Side chain choices in a minibinder against a BadM/Rrf2 family regulator

A phenylalanine projects from a helix of the target, a BadM/Rrf2 family transcriptional regulator from Hyphomicrobiales, and meets the first two helices of an 83-residue minibinder.

Target sequence: MAMKICLYLDAHRDRLVERQELGYALDNTLTELSLVLADLSKVNVVDSRRGRYGGTRLVRKLEDIGVAELIALGESEGWRFTECDRRADCNCLMAGDCTLNAMFRQFQAGFMEMAERWTLADLNNAHVIENAGRKAKEWAERRG

Starting binder sequence: SRAKREVREPLSQVRALERQLEREKSPEMRRMLSKTISMGALAIFAKAADHIPKEQVGNVLYADSLEEFIRRAYALAEAFLAS

Modelled complex:
């Protein structure tokens, strides 16, 4: 989600984008979206203004936003093998969990090595930009 | 080539986990296997991504859900191996 938010905001860099528009364009709940936007604001990737005419805009260039940075920021719970990192009882009862945990960590490290080399500028393309424009137009028509 | 071997090795590991998942009855073990398979799909995608046009990589990352993202990541890696 965080990466899609940044790409959408870059396509509309010249204006504040309302949370409702982001929710429509990205097909996500406003609750989920607000959590991710708060995380992005903490690392100075976006700037959100409150109020009736408030919204969010991107404040860093895509080439300055690392893919690994966003992954580490937004989904620490999703990168855990099991909830057993918080509940020791799972790992103690299943020897296979230790083997799977090792494989999980190996796979995670492999993905993070690639993610450290890539920025959001590497992921932006004409298809992404066209989709963002289409979603913004659809939203404007819905708001009529 | 080395790039294709680096993609093929984790793919083989994931396929073995998928076969294990088919036989597994424990709900907790099935959940752990599924998480590891999903992370393996991401690792396979990551190995392939350096050798694939950035537009195609972007299309995978633009998926609307985690499930769709993983499906697209697999398809991309398989297409890379076939090329």
């Amino acid at each position: 989600m965080a990466m899609k938010i940044c790409l959408y905001l870059d396509a509309h860099r010249d204006r504040l984008v309302e949370r409702q528009e982001l929710g429509y364009a990205l097909d996500n709940t406003l609750t989920e979206l607000s959590l991710v936007l708060a995380d992005l604001s903490k690392v100075n990737v976006v700037d959100s203004r409150r109020g009736r005419y408030g919204g969010t805009r991107l404040v860093r260039k895509l080439e300055d936003i690392g893919v690994a940075e966003l992954i580490a920021l937004g989904e620490s719970e999703g990168w855990r093998f099991t909830e057993c990192d918080r509940r020791a009882d799972c790992n103690c009862l299943m020897a296979g969990d230790c083997t799977l945990n090792a494989m999980f960590r190996q796979f995670q490290a492999g993905f993070m090595e690639m993610a450290e080399r890539w920025t959001l500028a590497d992921l932006n393309n004409a298809h992404v930009i066209e989709n963002a424009g289409r979603k913004a137009k659809e939203w404007a028509e819905r708001r009529g | 080539s080395r790039a294709k071997r680096e993609v093929r090795e984790p793919l083989s590991q994931v396929r073995a986990l998928e076969r294990q998942l088919e036989r597994e009855k424990s709900p907790e073990m099935r959940r752990m296997l599924s998480k590891t398979i999903s992370m393996g799909a991401l690792a396979i995608f990551a190995k392939a991504a350096d050798h694939i046009p950035k537009e195609q990589v972007g299309n995978v990352l633009y998926a609307d859900s985690l499930e769709e993202f993983i499906r697209r990541a697999y398809a991309l890696a398989e297409a890379f191996l076939a090329s």

This residue is Phe107, and around it lie Gln13 and Val14 from binder helix 1 and Thr36, Met39 and Ala43 from helix 2. Helix 2 continues across the target's Phe111 and Met114, while helix 3 reaches its Trp118 and Leu123. All structures and outcomes here are computed, and none is confirmed by experiment. Each candidate adds one mutation to the reference, the best design up to that point.

1. The binder bearing M32K is predicted to stick to the target about as well as the starting reference. Met32, in helix 2, lies against the target's Phe81, Thr82 and Asp97. Lysine keeps these contacts and adds a salt bridge to Asp97, while binder Met29 loses touch with target Met94. The new charge pair may only repay the cost of drawing its partners away from water. The reference is unchanged.

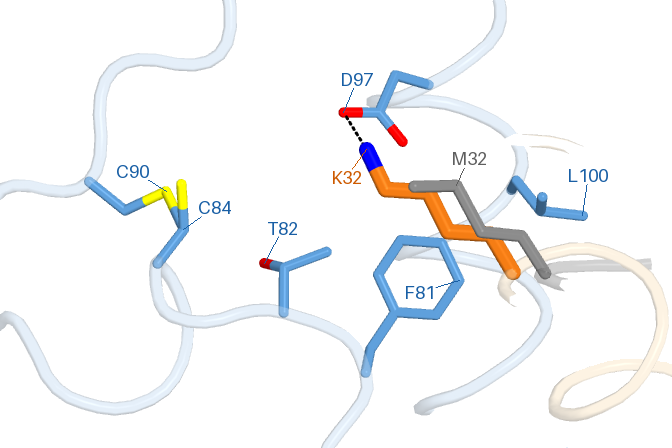
M32K near target Phe81, Thr82 and Asp97, with the old side chain in gray, the new one in orange and target residues in blue. The close-ups each come from a single predicted structure, whose polar contacts are dashed; the text counts only contacts that most of the models share.

2. If the binder acquires Y62I, the complex is expected to be more stable. Tyr62, in helix 3, rests on target Val128, whereas isoleucine only grazes target Lys4 and Leu123. Nearby, binder Leu61 gains contact with target Val67 and Trp118, and binder Leu42 with target Trp79, although binder Met29 leaves target Met94. Removing the ring plausibly lets neighboring side chains settle closer to the target. This candidate becomes the reference.

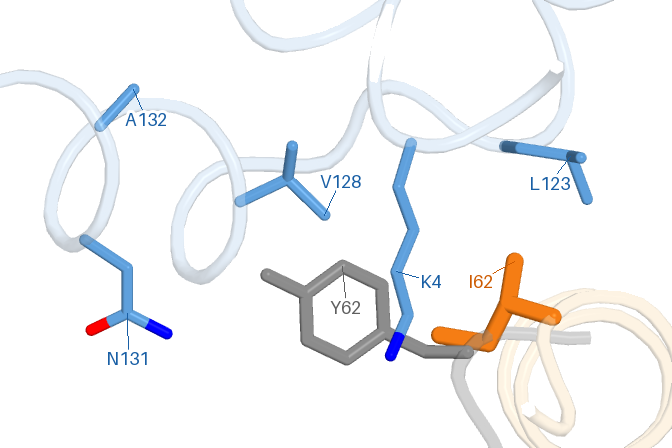
Y62I with target Lys4, Leu123 and Val128.

3. Introduced into the reference, G58A produces no net change in predicted binding. Gly58, in helix 3, sits at the edge of contact with target Trp118 and Leu123. The added methyl group reaches Leu123, and binder Lys54 settles against target Asp122. There appears to be room for a small side chain but little reward for it, and Gly58 stays.

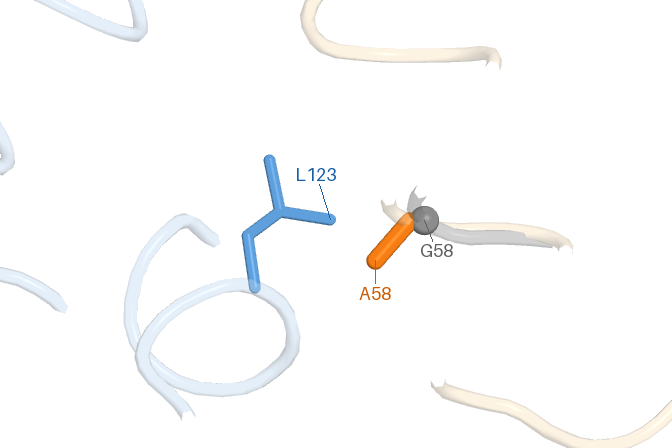
G58A beside target Leu123.

4. For variant V14F, predicted affinity is far lower than that of the reference. Val14, in helix 1, touches target Phe107. The mutant has no reliably modelled placement on the target, so its contacts cannot be read. A likely explanation is that an aromatic ring cannot fit where the compact valine meets Phe107. Val14 is retained.

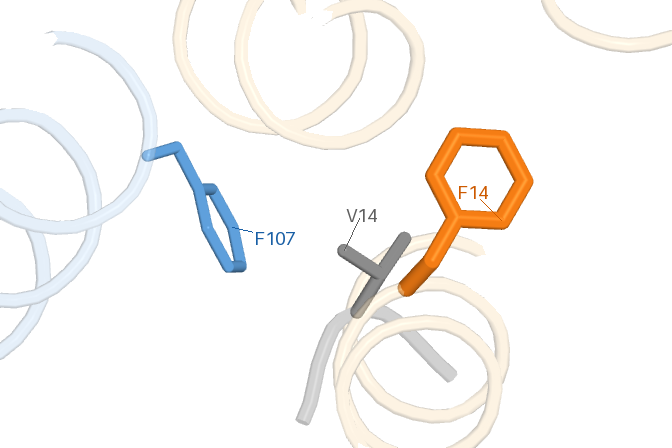
V14F beside target Phe107.

5. In the I62W variant, modelled recognition of the target is poorer than in the reference. Where isoleucine makes only glancing contact, tryptophan spreads over target Met3, Lys4, Leu7 and Val128, and binder Lys54 gains packing against target Asp122. However, binder Leu61 loses target Val67 and Trp118, and binder Ala49 loses target Met114. The large ring seems to make its own contacts at the expense of others, so Ile62 stays.

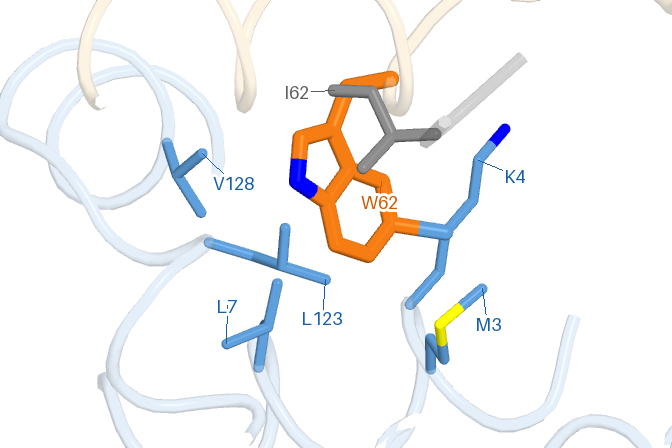
I62W among target Met3, Lys4, Leu7 and Val128.

6. The I62A variant is predicted to bind less tightly than the reference. Alanine removes most of the side chain that brushes target Lys4 and Leu123, and the resulting complex is too uncertain to interpret. Taken with the tyrosine and tryptophan results, this suggests that position 62 needs some hydrophobic bulk, though less than those rings supply. The mutation is dropped.

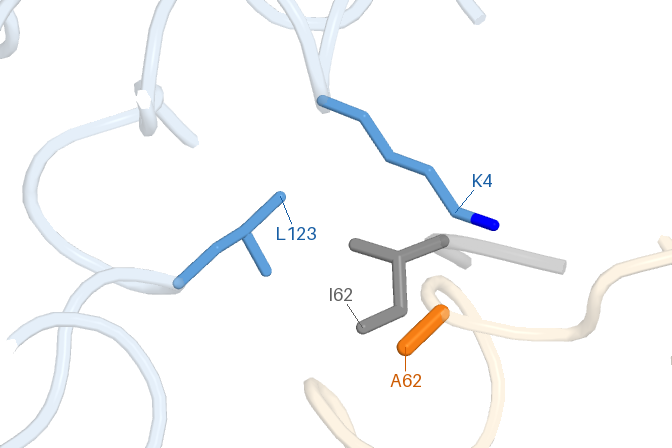
I62A with target Lys4 and Leu123.

7. The binder bearing A46E is predicted to hold the target far more weakly than the reference does. Ala46, in helix 2, faces target Phe111 and Met114. No dependable arrangement emerges for the glutamate variant, but placing a longer, charged side chain against this nonpolar patch probably costs both space and hydration. Ala46 is kept.

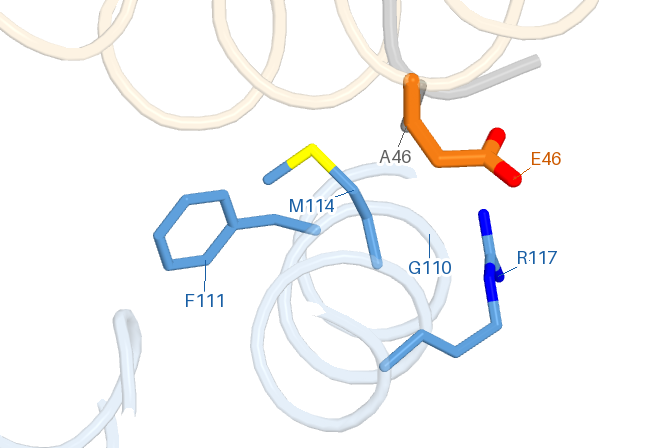
A46E with target Gly110, Phe111, Met114 and Arg117.

8. With I62L, the complex is expected to be about as stable as before. Leucine makes fuller contact than isoleucine with target Lys4 and Leu123 and also reaches Leu7. The two isomers have the same volume, and their equivalence supports a preference for a medium aliphatic side chain here. The reference keeps isoleucine.

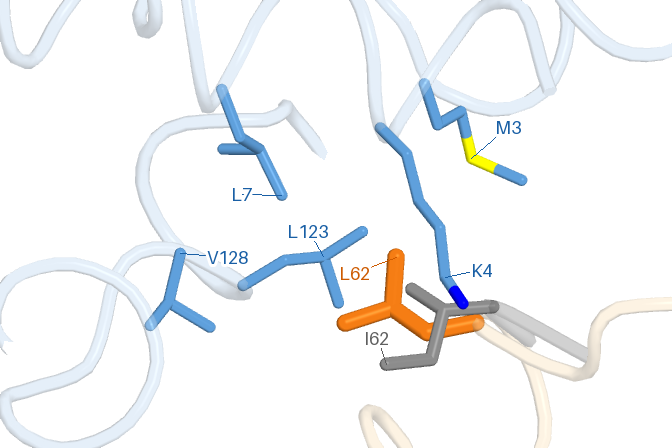
I62L among target Lys4, Leu7 and Leu123.

9. Introduced into the reference, I70G produces a gain in predicted binding. Position 70, in helix 4, has no lasting contact with the target as either residue. Elsewhere, binder Leu61 gains target Phe111, Leu66 gains target Trp79 and Lys54 gains packing against target Asp122. Binder Phe45 gives up Phe111, and Asp50 loses its salt bridge to target Arg117. Glycine usually destabilizes a helix, so the benefit presumably arises indirectly, perhaps because removing the side chain lets the helices repack. This candidate becomes the reference.

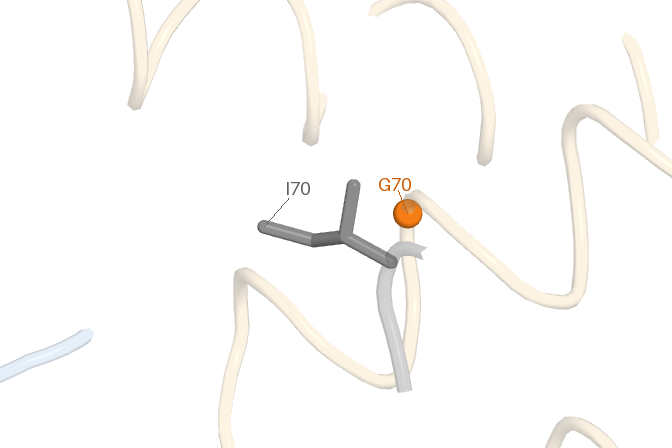
I70G, with no target residue close enough to be drawn.

10. For variant F69R, computed affinity is far higher than that of the reference. Phe69, in helix 4, lies against target Trp79 and Phe111. Arginine keeps the Phe111 contact, exchanges Trp79 for Ile71 and forms a salt bridge with target Glu75. The backbone of binder Leu66 also hydrogen bonds to Glu75, and binder Met39 gains Phe111, while binder Leu42 loses Trp79. Arginine appears well suited to this boundary, offering a hydrocarbon stem to the nonpolar surface and a positive tip to the acid beside it. The mutation joins Y62I and I70G in the reference.

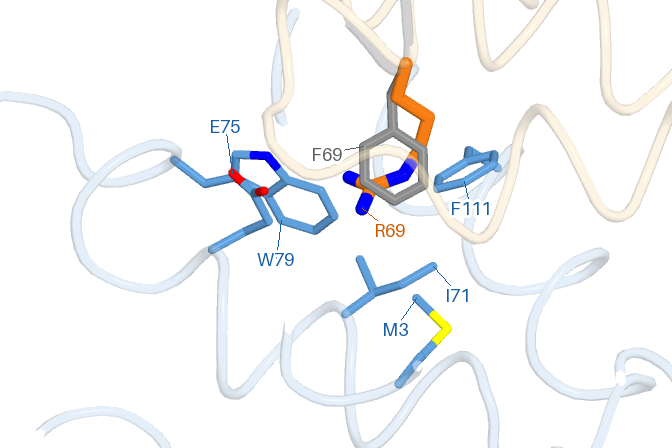
F69R with target Ile71, Glu75, Trp79 and Phe111.

11. In the Q13K variant, predicted recognition of the target is about equal to that of the reference. Gln13, in helix 1, leans on target Phe107, whereas lysine finds no consistent partner. This particular contact with the ring therefore seems to contribute little. Gln13 stays.

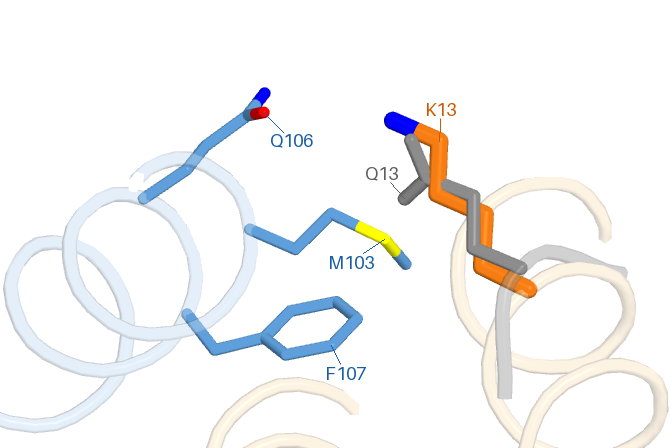
Q13K near target Met103, Gln106 and Phe107.

12. The H51S variant is expected to bind about as tightly as the reference. Neither side chain at this helix 2 position engages the target steadily. Binder Ile62 picks up target Met3, and the hydrogen bond from the backbone of binder Leu66 to target Glu75 disappears, with no evident net effect. The mutation is not carried forward.

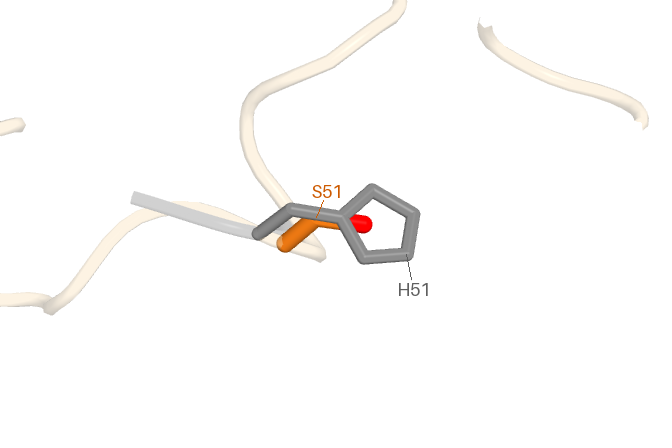
H51S, with no target residue within drawing distance.

13. The binder bearing A43L is predicted to stick about as well as the reference. Ala43, in helix 2, contacts target Phe107, and leucine extends that contact to Gly110. Binder Ala46 gains target Phe111, but Val14 loses Phe107 and Ala49 loses target Met114. The extra bulk seems to redistribute packing without improving it, and Ala43 remains.

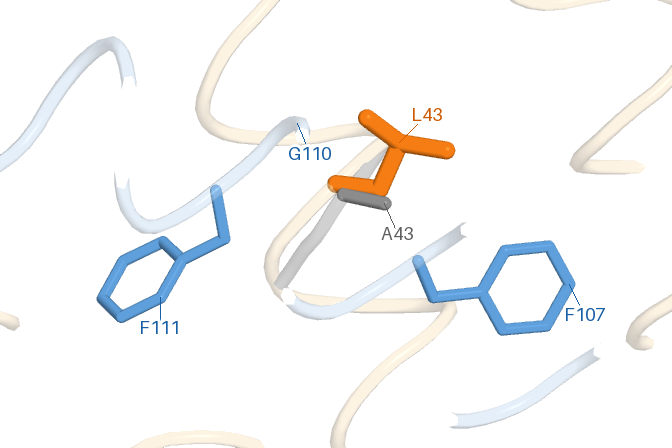
A43L with target Phe107, Gly110 and Phe111.

14. If the binder acquires G40F, the complex is expected to be far less stable. Gly40, in helix 2, only skims target Phe107. The new ring contacts it directly, but binder Gln13 and Val14 both lose Phe107, and binder Leu17 loses target Met103. New contacts from binder Lys35, Leu42 and Ile62 to target Phe81, Trp79 and Leu123, respectively, do not compensate. Glycine probably leaves the space that Phe107 needs, and filling it pushes helix 1 off the target. Gly40 is kept.

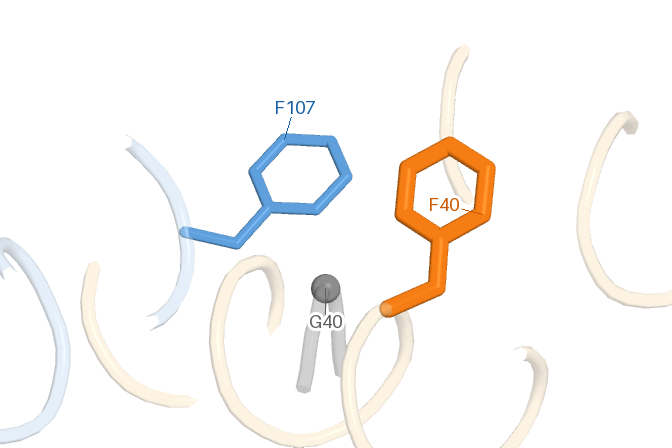
G40F beside target Phe107.

15. Introduced into the reference, M29R leaves predicted binding essentially unchanged. Met29, in helix 2, lies just within reach of target Asp97 and Leu100, and arginine forms a salt bridge with Asp97. As with M32K, pairing a charge with this aspartate brings no clear benefit, possibly because water competes well for it. Met29 stays.

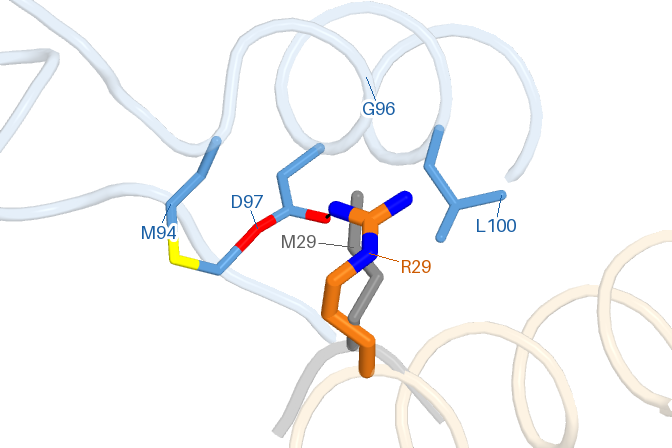
M29R near target Met94, Asp97 and Leu100.

16. For variant A41Y, modelled affinity is similar to that of the reference. Although it adjoins Gly40 in helix 2, position 41 makes no sustained target contact as alanine or tyrosine, and the only addition is between binder Ile62 and target Met3. Successive helix residues point about 100 degrees apart, which may explain why a ring is tolerated here. The reference is unchanged.

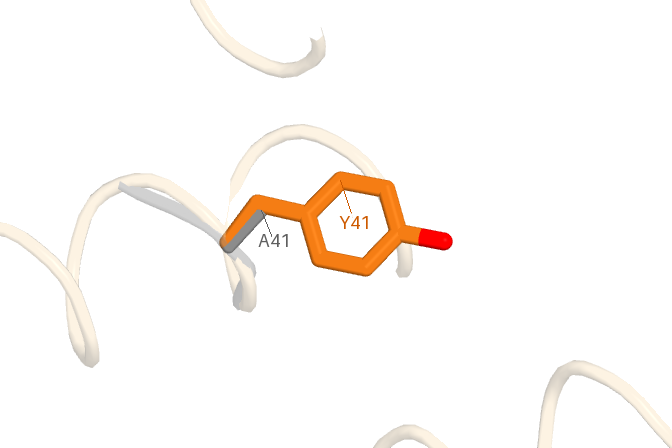
A41Y, with no target residue near enough to show.

17. In the N59D variant, computed recognition of the target roughly matches that of the reference. Neither the amide nor the acid at this helix 3 position has a regular partner on the target. Binder Glu28 comes close to the like-charged target Glu83, apparently at little cost. Asn59 is retained.

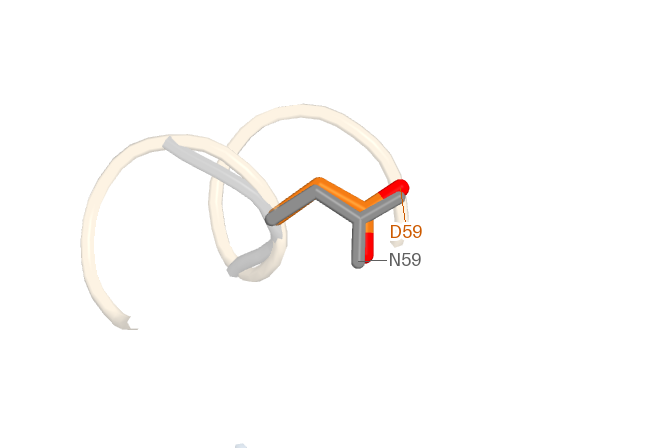
N59D, with no target residue close enough to appear.

18. The A77I variant is predicted to bind about as tightly as the reference. Position 77, in helix 4, has no persistent target contact in either form. Binder Gln13 and Val14 lose target Phe107, and binder Thr36 loses target Met103. The contacts do not explain why these losses carry no clear penalty. Ala77 stays.

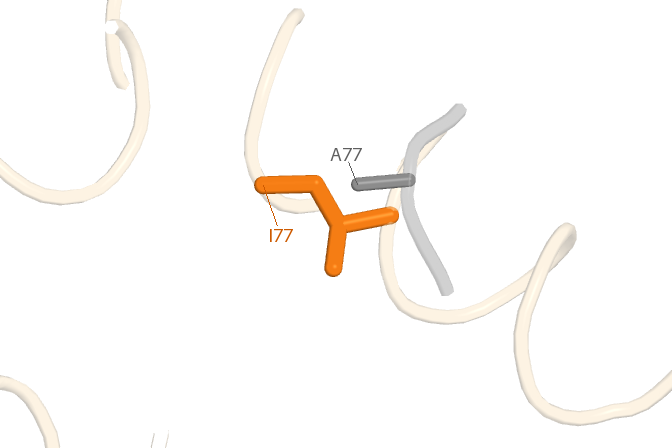
A77I, with no target residue in drawing range.

19. The binder bearing L33V is expected to hold the target about as well as the reference does. Leu33, in helix 2, rests against target Leu100, which the shorter valine scarcely reaches. Close packing at this spot thus appears dispensable, but loosening it offers no advantage, and Leu33 is kept.

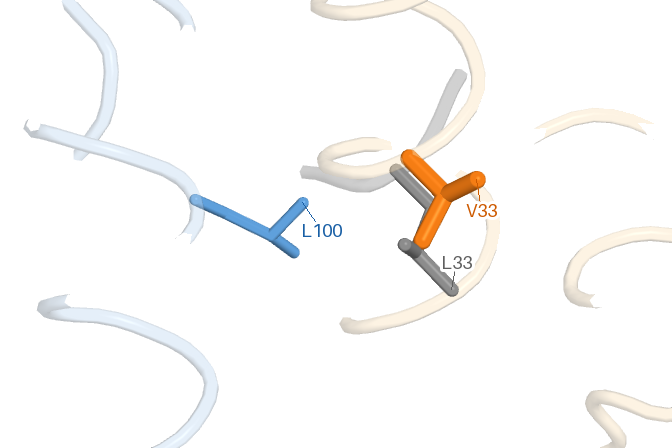
L33V beside target Leu100.

The best design is candidate 10, which carries Y62I, F69R and I70G. Its interface is modelled with confidence, and it is predicted to bind far better than the starting binder.

Final binder sequence: SRAKREVREPLSQVRALERQLEREKSPEMRRMLSKTISMGALAIFAKAADHIPKEQVGNVLIADSLEERGRRAYALAEAFLAS

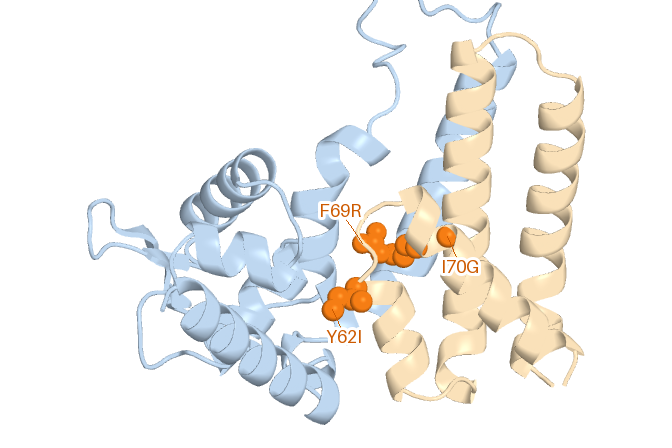
The whole final complex, with the target in pale blue, the binder in pale orange and the side chains that differ from the start as orange spheres.

Against this target, the predictions favor a closely fitted nonpolar core with charged partners at its edges. Binder helix 2 supplies the center, with Thr36 and Met39 against target Phe104 and Phe107, Leu42 against Phe111, and Phe45, Ala46 and Ala49 against Met114. From helix 3, Leu61 meets target Val67, Phe111 and Trp118, while binder Lys54 and Asp64 pair with target Asp122 and Lys4. Most of these roles are read from the modelled structure and are not tested by mutation.

Among the binder positions varied, the predictions favor isoleucine or leucine at 62, glycine over isoleucine at 70, and arginine at 69, where it can both pack and reach target Glu75, although it is examined only alongside Gly70. They disfavor phenylalanine in place of Val14 or Gly40 beside target Phe107, glutamate in place of Ala46, and either a large aromatic or alanine at 62. Salt bridges to target Asp97 add little. The preferred side chain suits the surface it faces and leaves its neighbors room to reach the target too.